# Nanobody design against a bacterial arylamine N-acetyltransferase

This site on a bacterial arylamine N-acetyltransferase mixes phenylalanines and aliphatic side chains with arginines, lysines and an aspartate, spread over strands and loops. A binder has to cover the nonpolar surface without stranding charged or hydrogen-bonding groups away from water.

Target sequence: MNNIQRQQYFKRLELSEVDKTYAGLKALQEQHMKKIPFENLDVVVGRDILLSPEYLFNKIVERKRGGYCFELNLLYASLLSSLGFKPKPVMGRVWLRNPKQMPPRNHLAHLLTLEEKTYLTDVGFGALAPRVPLDINSSQEIEDGDGIVRIINTAPNQYMVQRKVASQWENQYSFEDIEISHDDIQIANFFMSKSESSHFYQHRFIGIFTEDGRMGLFDNKLTKRIGINTVESSDVSTPEKWLSTLKNTFNMELDFSDNELSILFSINRG

Starting nanobody (VHH) sequence: QVQLQESGGGLVQPGGSLRLSCAASGTDFLSYNIGWYRQAPGKERELVASIEILFGTLYAESVEGRFTISRDNVKNTLYLQMNSLKPEDTAMYYCRDESTKSWGQGTQVTVSS

In silico complex, binder last:
């Protein structure tokens, strides 16, 4: 990533360039989550999800789109590298919906070592991701603005991100500190975007962090959350309202053809 | 189409417990977003708890710490464990699958001495 591209990225984030410190990393992660949405719309309309740095920069920064975990975290890692951080990719398993079996490695995040501490940094989980980088070797309970989060070590090189919900710890995602390849990421990306068994294309979902919580758009249902409470929910049922909501609430623009828009609004059928 | 059937309601004393179940049929899978709503006489239907892709597990403030939502994907069943019940919890409880916009027929919970 060159200096011009880095300046464009910081403009997309509405953030001044940061120092290579924990405070800089924290500011970068939090602002990234507030300005760039998690979204699956290219999957829904049947576009290929390409993971090259050039494609991701064009999509997310220049065309002002969001993306899902692989897109967001791979582009984020490119920015981190250009700032002199040394991100190490880790793949994770999502436990949010209490799966019956061990879920696949279908999430991507990064580890960073700063001042002899190793932090998990993640801008692409899409759900209740931690708002701040977390020290993987500390089981400290952290108030992150959305509640209480921690990382526990469950086995050698195995970790679980947990969030406290209703006074109990809920598993968010696990990850392993092991070597992974680019092909491991591509296999997971193919499964999540193209496999009929993933079902990821069946619904439109867009999420963004706000100063005090989160906004979510699931198909036509717009929801605002602060802490554990839903404070607002509405139906954005016309295509025109739905499209304007993406621009006004989710800080994104669309570039779909008429055919792609037709596909986008035909979803919700069983 | 998904069909939802609630069960487990009844009459209980204040401080008691109930476990509600919502069995899904017609498809073998619960959707990305599924939850429990309730409606007391003369009031609008309100969210009690849900499991959602964008927000994780959510609870209404009035039930936080007392109710627990869970799902069993083998049995295609959603649960609501209701502890420390109060008269204010008296309502018809409904299961809803947001993906299909389906409602169950409801199960009555009555909390009185």
């Amino acid at each position: 990533m060159n200096n011009i591209q880095r300046q464009q990225y910081f403009k997309r984030l509405e953030l001044s360039e940061v120092d290579k410190t924990y405070a800089g990393l924290k500011a970068l992660q939090e602002q990234h989550m507030k300005k760039i949405p998690f979204e699956n719309l290219d999957v829904v309309v049947g576009r290929d999800i390409l993971l090259s740095p050039e494609y991701l920069f064009n999509k997310i920064v220049e065309r002002k789109r969001g993306g899902y975990c692989f897109e967001l975290n791979l582009l984020y890692a490119s920015l981190l590298s250009s700032l002199g951080f040394k991100p190490k990719p880790v793949m994770g398993r999502v436990w949010l919906r209490n799966p019956k079996q061990m879920p696949p490695r279908n999430h991507l995040a990064h580890l960073l070592t700063l001042e002899e501490k190793t932090y998990l940094t993640d801008v692409g989980f899409g759900a209740l991701a931690p708002r701040v980088p977390l020290d993987i070797n500390s089981s400290q309970e952290i108030e992150d603005g959305d509640g209480i989060v921690r990382i526990i070590n469950t086995a050698p090189n195995q970790y679980m991100v947990q969030r406290k919900v209703a006074s109990q710890w809920e598993n968010q995602y696990s990850f392993e500190d092991i070597e992974i390849s680019h092909d491991d990421i591509q296999i997971a990306n193919f499964f999540m975007s193209k496999s009929e068994s993933s079902h990821f294309y069946q619904h439109r979902f867009i999420g963004i962090f706000t100063e005090d919580g989160r906004m979510g758009l699931f198909d036509n249902k717009l929801t605002k959350r602060i802490g554990i409470n839903t404070v607002e929910s509405s139906d954005v049922s016309t295509p025109e309202k739905w499209l304007s909501t993406l621009k006004n609430t989710f800080n994104m623009e669309l570039d779909f053809s008429d055919n792609e828009l037709s596909i986008l609004f035909s979803i919700n059928r069983g | 189409q998904v069909q939802l059937q609630e069960s487990g309601g009844g009459l209980v004393q204040p401080g008691g417990s109930l476990r509600l179940s919502c069995a899904a049929s017609g498809t073998d899978f619960l959707s990305y977003n599924i939850g429990w709503y309730r409606q007391a006489p003369g009031k609008e239907r309100e969210l009690v708890a849900s499991i959602e892709i964008l927000f994780g597990t959510l609870y209404a403030e009035s039930v936080e710490g007392r109710f627990t939502i869970s799902r069993d994907n083998v049995k295609n069943t959603l649960y609501l464990q209701m502890n420390s019940l109060k008269p204010e919890d008296t309502a018809m409880y409904y299961c809803r699958d947001e993906s299909t916009k389906s409602w169950g027929q409801g199960t009555q919970v009555t909390v009185s001495s």

All structures and changes in binding described here were computed, and none was measured. Residues are numbered sequentially along each chain, not by an antibody scheme, and those not identified as the target's belong to the binder.

In the starting model, Ile53, Leu54 and Phe55 of CDR2 lay against the target's strands. Tyr32 of CDR1 rested on target loops, while framework Tyr37 and Glu98 of CDR3 both engaged target Lys221. Each design was made from, and compared with, the best design so far.

1. Methionine in place of Phe55, with glutamate in place of Ser99, gave higher predicted affinity. Met55 kept the ring's contacts with target Arg214, Met215, Gly216, Thr223 and Arg225. In CDR3, where serine had only grazed target His203 and Phe218, Glu99 lay against both and made a backbone hydrogen bond to the histidine, although Tyr32 lost contact with them. Either the flexible methionine or the longer glutamate could have helped, and both were carried forward.

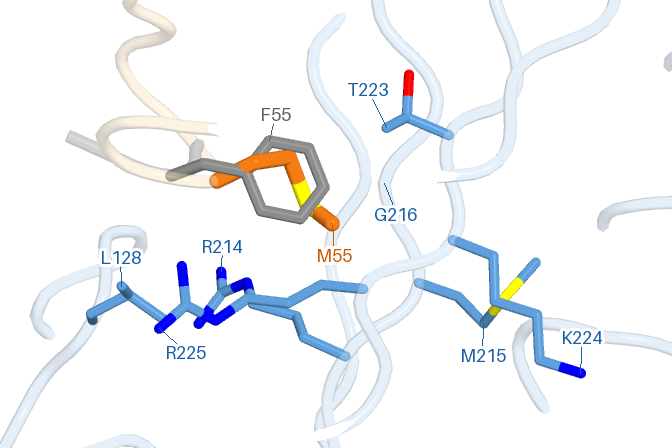
Methionine (new, orange) in place of Phe55 (old, gray), with target residues in blue, including Arg214, Met215, Thr223 and Arg225. These views use one predicted model apiece and draw its polar contacts as dashes; the text goes by what most predictions agree on, which may be fewer bonds.

2. With isoleucine in place of Leu54 and tyrosine in place of Leu58, the design ranked far lower. Position 54 kept target Phe205 but lost target Phe38 and Ile206, and position 58 moved from target Arg225 to Val231 as the binder shifted. Branching nearer the backbone at 54, or extra bulk at 58, may have unseated CDR2.

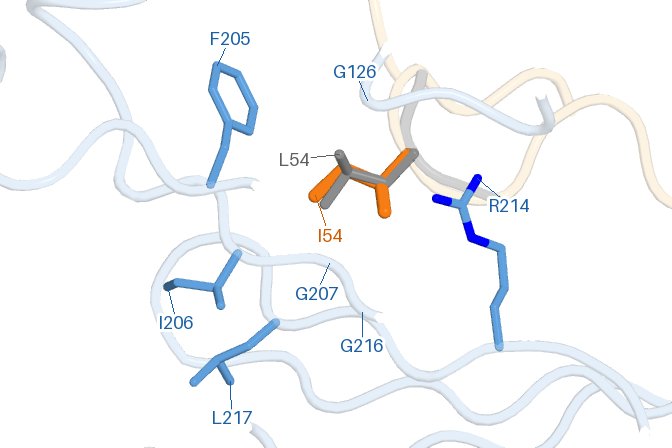
Isoleucine in place of Leu54, near target Phe205, Ile206 and Arg214.

3. Arginine in place of Tyr59 left predicted affinity about the same. Tyrosine had only brushed target Asn229 and Thr230, whereas arginine paired its backbone with those of target Asn229 and Val231. Such hydrogen bonds do not use the charged side chain, and they brought no evident gain here. Tyr59 stayed.

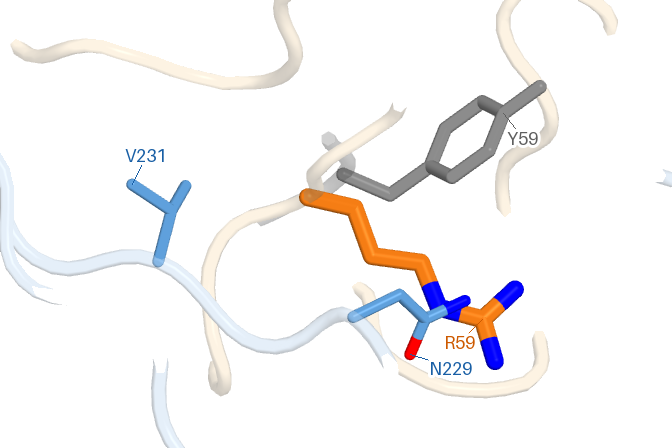
Arginine in place of Tyr59, beside target Asn229 and Val231.

4. Glycine in place of Leu54 and methionine in place of Glu98 made predicted affinity far lower. The binder could not be placed reliably. Leucine had touched target Phe38, Phe205 and Ile206, and glutamate had formed a salt bridge with target Lys221. Glycine cannot fill that space, nor can methionine pair with a charge, so either loss may have been responsible.

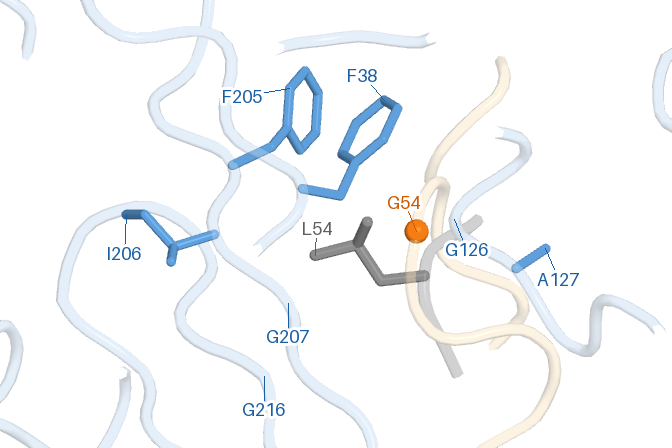
Glycine in place of Leu54, with target Phe38, Phe205 and Ile206.

5. The design with glycine in place of Ser31 and valine in place of Gly56 ranked far lower. It yielded no dependable complex. Ser31 had scarcely touched target Arg97, and Gly56 scarcely target Leu128, so contacts did not explain the result. CDR2 may have needed the small size or backbone freedom of its glycine.

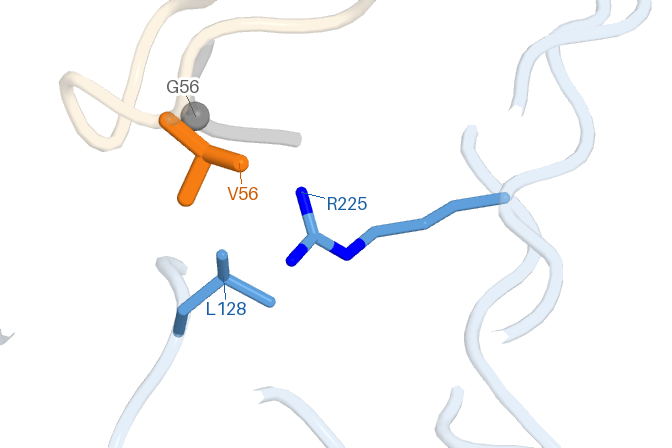
Valine in place of Gly56, laid onto the earlier design's pose beside target Leu128 and Arg225.

6. Isoleucine in place of Leu58, together with aspartate in place of Lys101, lowered predicted affinity. Position 58 exchanged target Arg225 for Val231. In CDR3, lysine's salt bridge to target Asp219 disappeared, and aspartate found no steady partner. Placing one acid near another was plausibly unfavorable, but its effect could not be separated from the change of shape at 58.

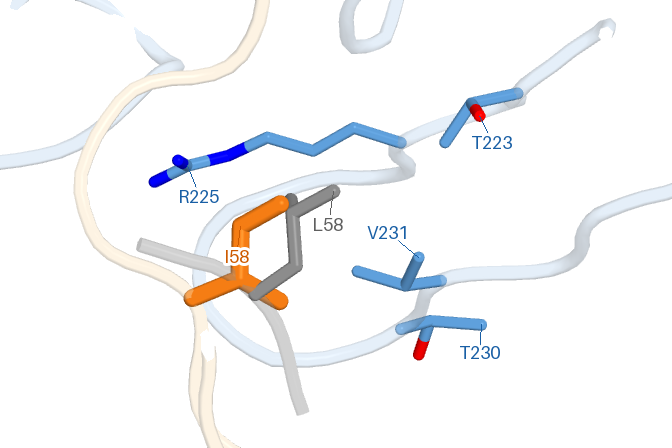
Isoleucine in place of Leu58, near target Arg225 and Val231.

7. Aspartate in place of Phe29 ranked higher. This CDR1 phenylalanine had made only glancing contact with target Arg97, while aspartate formed a salt bridge with target Lys100. The gain probably came from turning an underused hydrophobic group into a partner for a basic loop. Asp29 was carried forward.

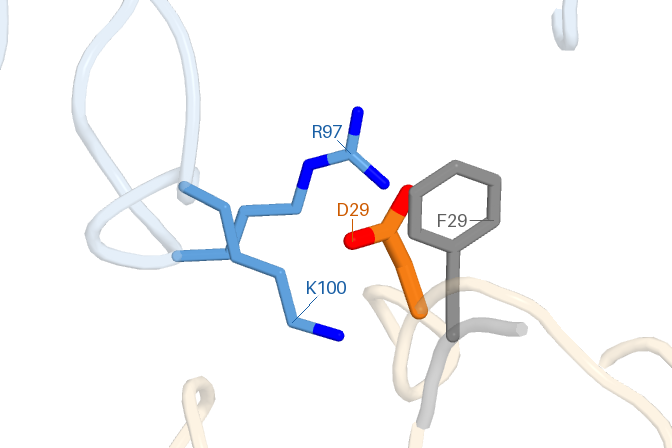
Aspartate in place of Phe29, with target Arg97 and Lys100.

8. With histidine in place of Tyr32 and glutamine in place of Lys101, the ranking was essentially unchanged. Histidine stayed against target Arg97 but lost tyrosine's hydrogen bond to it and the contact with target His199. Glutamine traded the salt bridge to target Asp219 for a hydrogen bond to the backbone of target Arg269, suggesting that the bridge was replaceable. Neither mutation was kept.

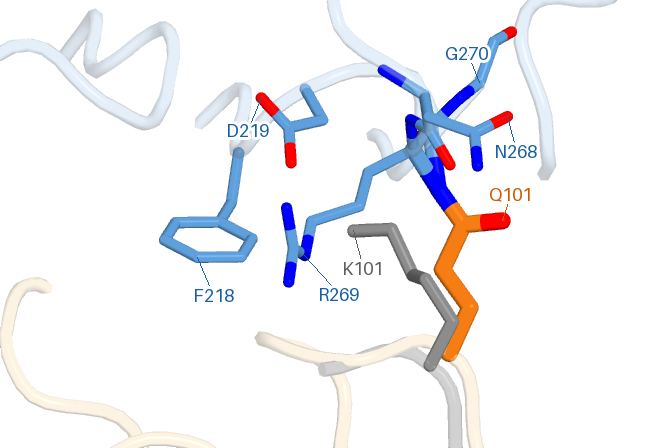
Glutamine in place of Lys101, near target Asp219, Asn268 and Arg269.

9. Tyrosine in place of Ile51 and arginine in place of Leu54 produced higher predicted affinity. Arginine retained leucine's contacts with target Phe38 and Phe205, reached target Gly126 and Ala127, and hydrogen-bonded to that glycine's backbone. Its aliphatic stem and polar tip appeared to suit a hydrophobic recess with an available backbone carbonyl. Elsewhere, Glu52 gained a hydrogen bond to target Thr223. Position 51 had no steady target contact before or after, though it could have acted indirectly. Both mutations joined the best design so far.

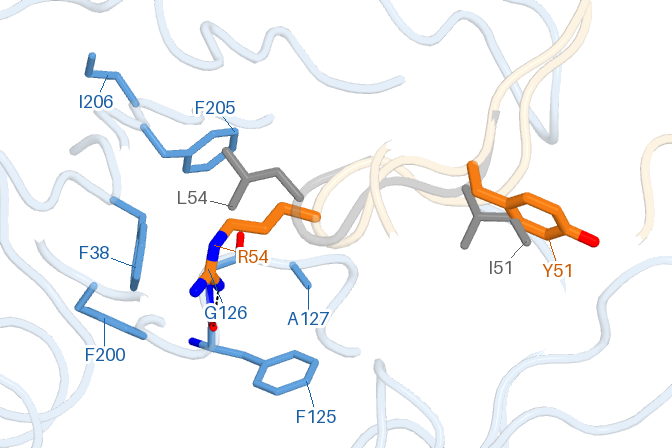
Arginine in place of Leu54 and tyrosine in place of Ile51, with target Phe38, Gly126, Ala127 and Phe205.

10. Glutamate in place of Leu58, paired with leucine in place of Tyr59, ranked far lower. No trustworthy binding arrangement emerged. In the best design so far, Leu58 lay against target Arg225, Asn229 and Val231, and Tyr59 now made backbone hydrogen bonds to the latter two. Partly burying a carboxylate may have been costly despite the nearby arginine, and removing the tyrosine may also have mattered.

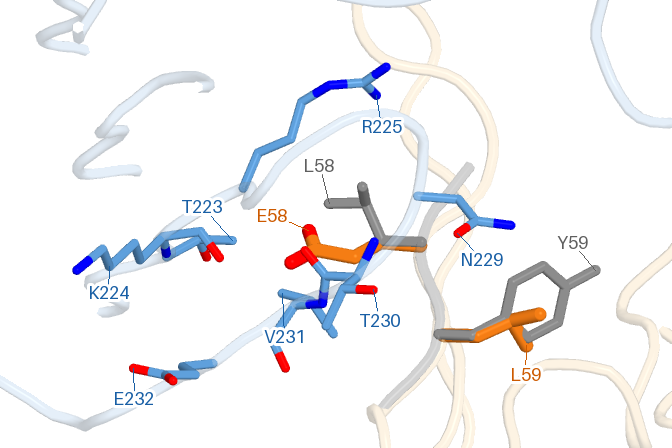
Glutamate in place of Leu58 and leucine in place of Tyr59, laid onto the earlier design's pose near target Arg225, Asn229 and Val231.

11. For methionine in place of Ile53 and tryptophan in place of Arg54, predicted affinity was lower. Position 53 left target Leu96 and Arg97 for Phe205. Tryptophan reached target Gly207, Ile208 and Phe209, but lacked arginine's hydrogen bond to target Gly126 and its contacts with target Ala127 and Phe205. The new hydrophobic contacts apparently did not repay what the two positions gave up.

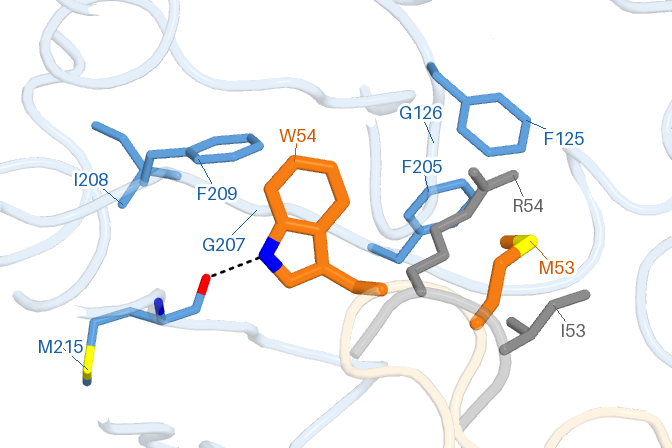
Tryptophan in place of Arg54 and methionine in place of Ile53, with target Gly126, Phe205, Ile208 and Phe209.

12. Tryptophan in place of Leu58 gave far lower predicted affinity. The indole met target Lys221 and Ser233 instead of Arg225, Asn229 and Val231. The binder shifted, breaking the hydrogen bonds from Tyr37 to target Lys221 and from Arg54 to target Gly126. The ring was probably too large for the space that leucine had occupied.

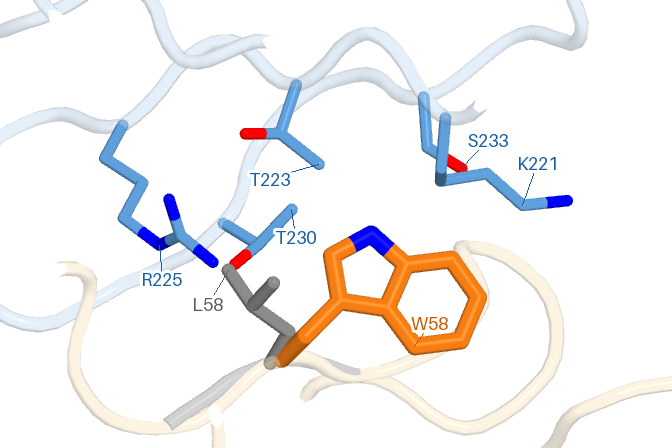
Tryptophan in place of Leu58, with the old binder laid onto the new pose near target Lys221, Arg225 and Ser233.

13. A design carrying serine in place of Asn33 and aspartate in place of Tyr59 ranked far lower. It adopted a different pose, in which position 33 lost target Phe218 and position 59 gave up its backbone pairing with target Asn229 and Val231. Asp59 formed a salt bridge with target Lys221, which evidently did not compensate for the rearrangement.

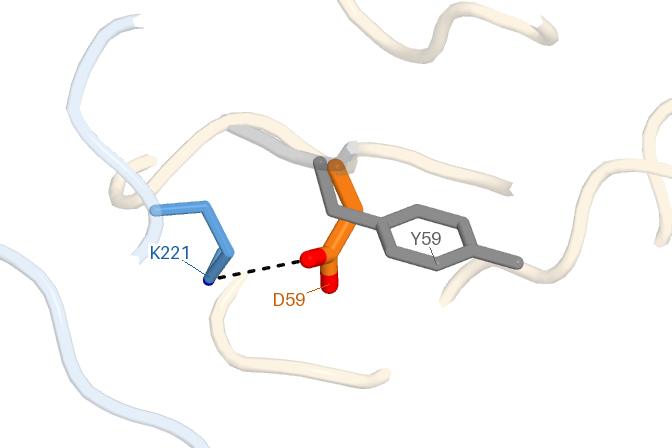
Aspartate in place of Tyr59 beside target Lys221, with the old binder laid onto the new pose.

14. With asparagine in place of Tyr32 and valine in place of Leu58, predicted affinity was far lower. Position 32 still touched target Arg97, but valine kept only target Arg225 among leucine's partners. The binder moved, and Glu52 lost its hydrogen bond to target Thr223. Valine may have been too short, although a contribution from Asn32 could not be excluded.

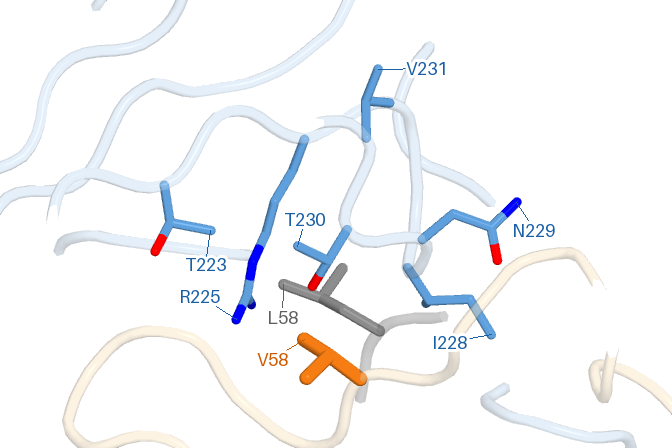
Valine in place of Leu58, near target Arg225, Asn229 and Val231.

15. Valine in place of both Ile53 and Lys101 ranked far lower. Isoleucine had rested on target Leu96 and Arg97, whereas Val53 only skimmed target Leu96 and Ala127. Val101 lost target Asp219 and Asn268, and Arg54 lost its hydrogen bond to target Gly126. Since design 8 had tolerated losing the salt bridge at 101, looser packing at 53 or the lack of any polar group at 101 seemed likelier causes.

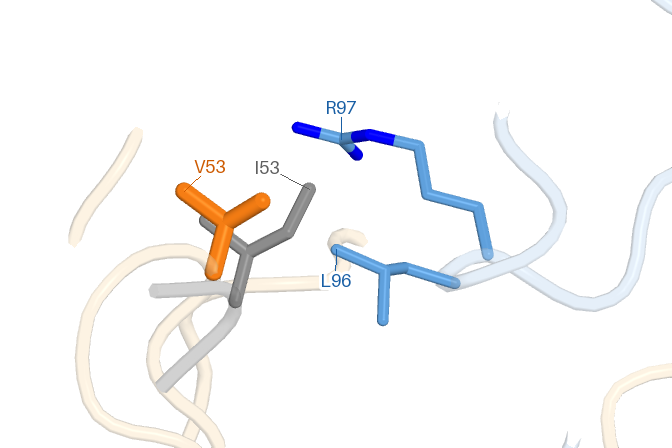
Valine in place of Ile53, beside target Leu96 and Arg97.

16. Aspartate in place of Gly56 and leucine in place of Tyr59 led to far lower predicted affinity. Where glycine had made little contact, aspartate formed salt bridges with target Arg214 and Arg225. However, the pose shifted, position 59 lost its backbone pairing, and framework Tyr37 lost its hydrogen bond to target Lys221. As in design 13, new charge pairs did not appear to offset a displaced interface.

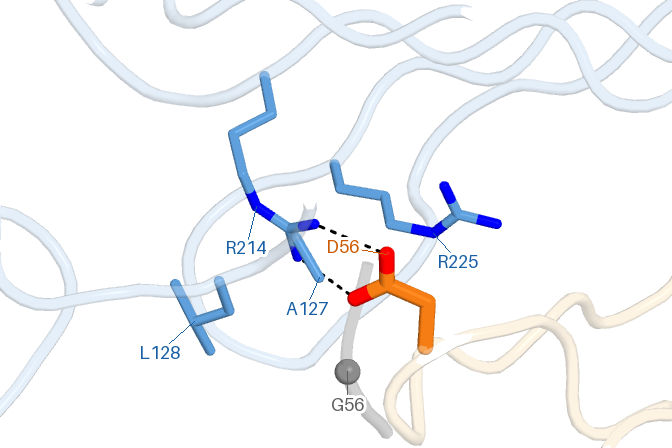
Aspartate in place of Gly56, with target Leu128, Arg214 and Arg225.

17. With tryptophan in place of Met55 and phenylalanine in place of Thr57, the design ranked far lower. Its position on the target was too uncertain to assign contacts. Methionine had fitted against target Arg214, Met215, Gly216 and Thr223, while threonine had lightly touched target Val165 and Asn229. Either aromatic ring may have crowded CDR2.

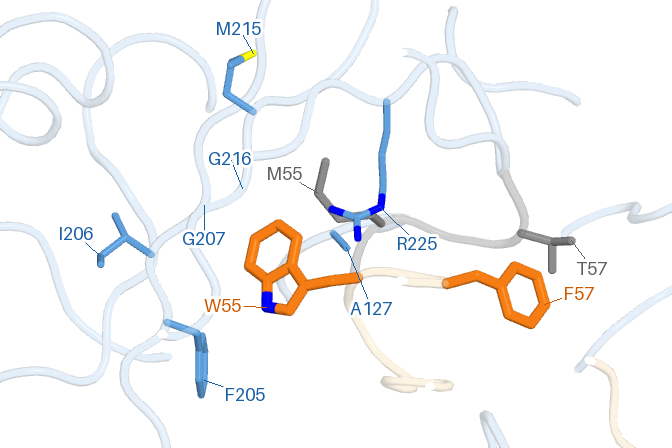
Tryptophan in place of Met55 and phenylalanine in place of Thr57, with target Phe205, Met215, Gly216 and Arg225.

Design 9 was the best overall and ranked far higher than the start, with a confidently predicted interface. It carried aspartate in place of Phe29, tyrosine in place of Ile51, arginine in place of Leu54, methionine in place of Phe55 and glutamate in place of Ser99.

Final sequence: QVQLQESGGGLVQPGGSLRLSCAASGTDDLSYNIGWYRQAPGKERELVASYEIRMGTLYAESVEGRFTISRDNVKNTLYLQMNSLKPEDTAMYYCRDEETKSWGQGTQVTVSS

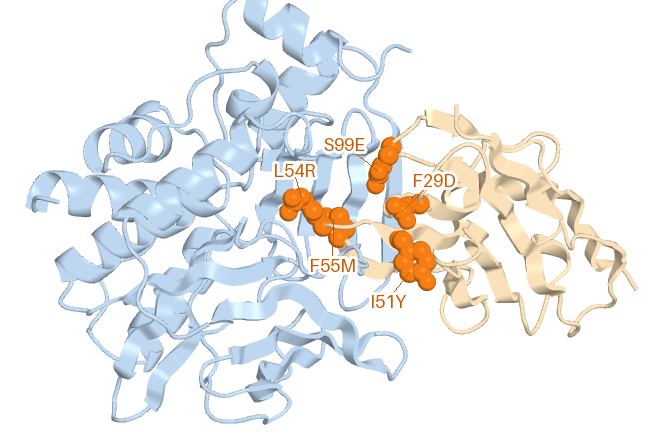
The final complex, with the target pale blue, the binder pale orange and the side chains that differ from the start as orange spheres.

The predictions favored a closely fitted CDR2 at the center of the interface. That meant isoleucine at 53 against target Leu96 and Arg97, a long hydrogen-bond donor at 54 reaching past the target's phenylalanines to its Gly126, and a flexible hydrophobic side chain at 55. Every design that replaced Leu58 ranked lower, though only tryptophan was tested alone. At 59, both tyrosine and arginine supported backbone pairing with the target.

Around this core, the predictions favored complementary charges, most clearly an acid at 29 for target Lys100. In the final model, Glu52 and Glu98 paired with target Lys221 and Glu99 with target Arg97, while position 101 appeared to accept lysine or a neutral polar residue. Mostly on the evidence of paired mutations, the predictions argued against shrinking 53 or 54, adding a side chain at 56, placing large rings at 55, 57 or 58, and gaining a salt bridge at the price of moving the binder.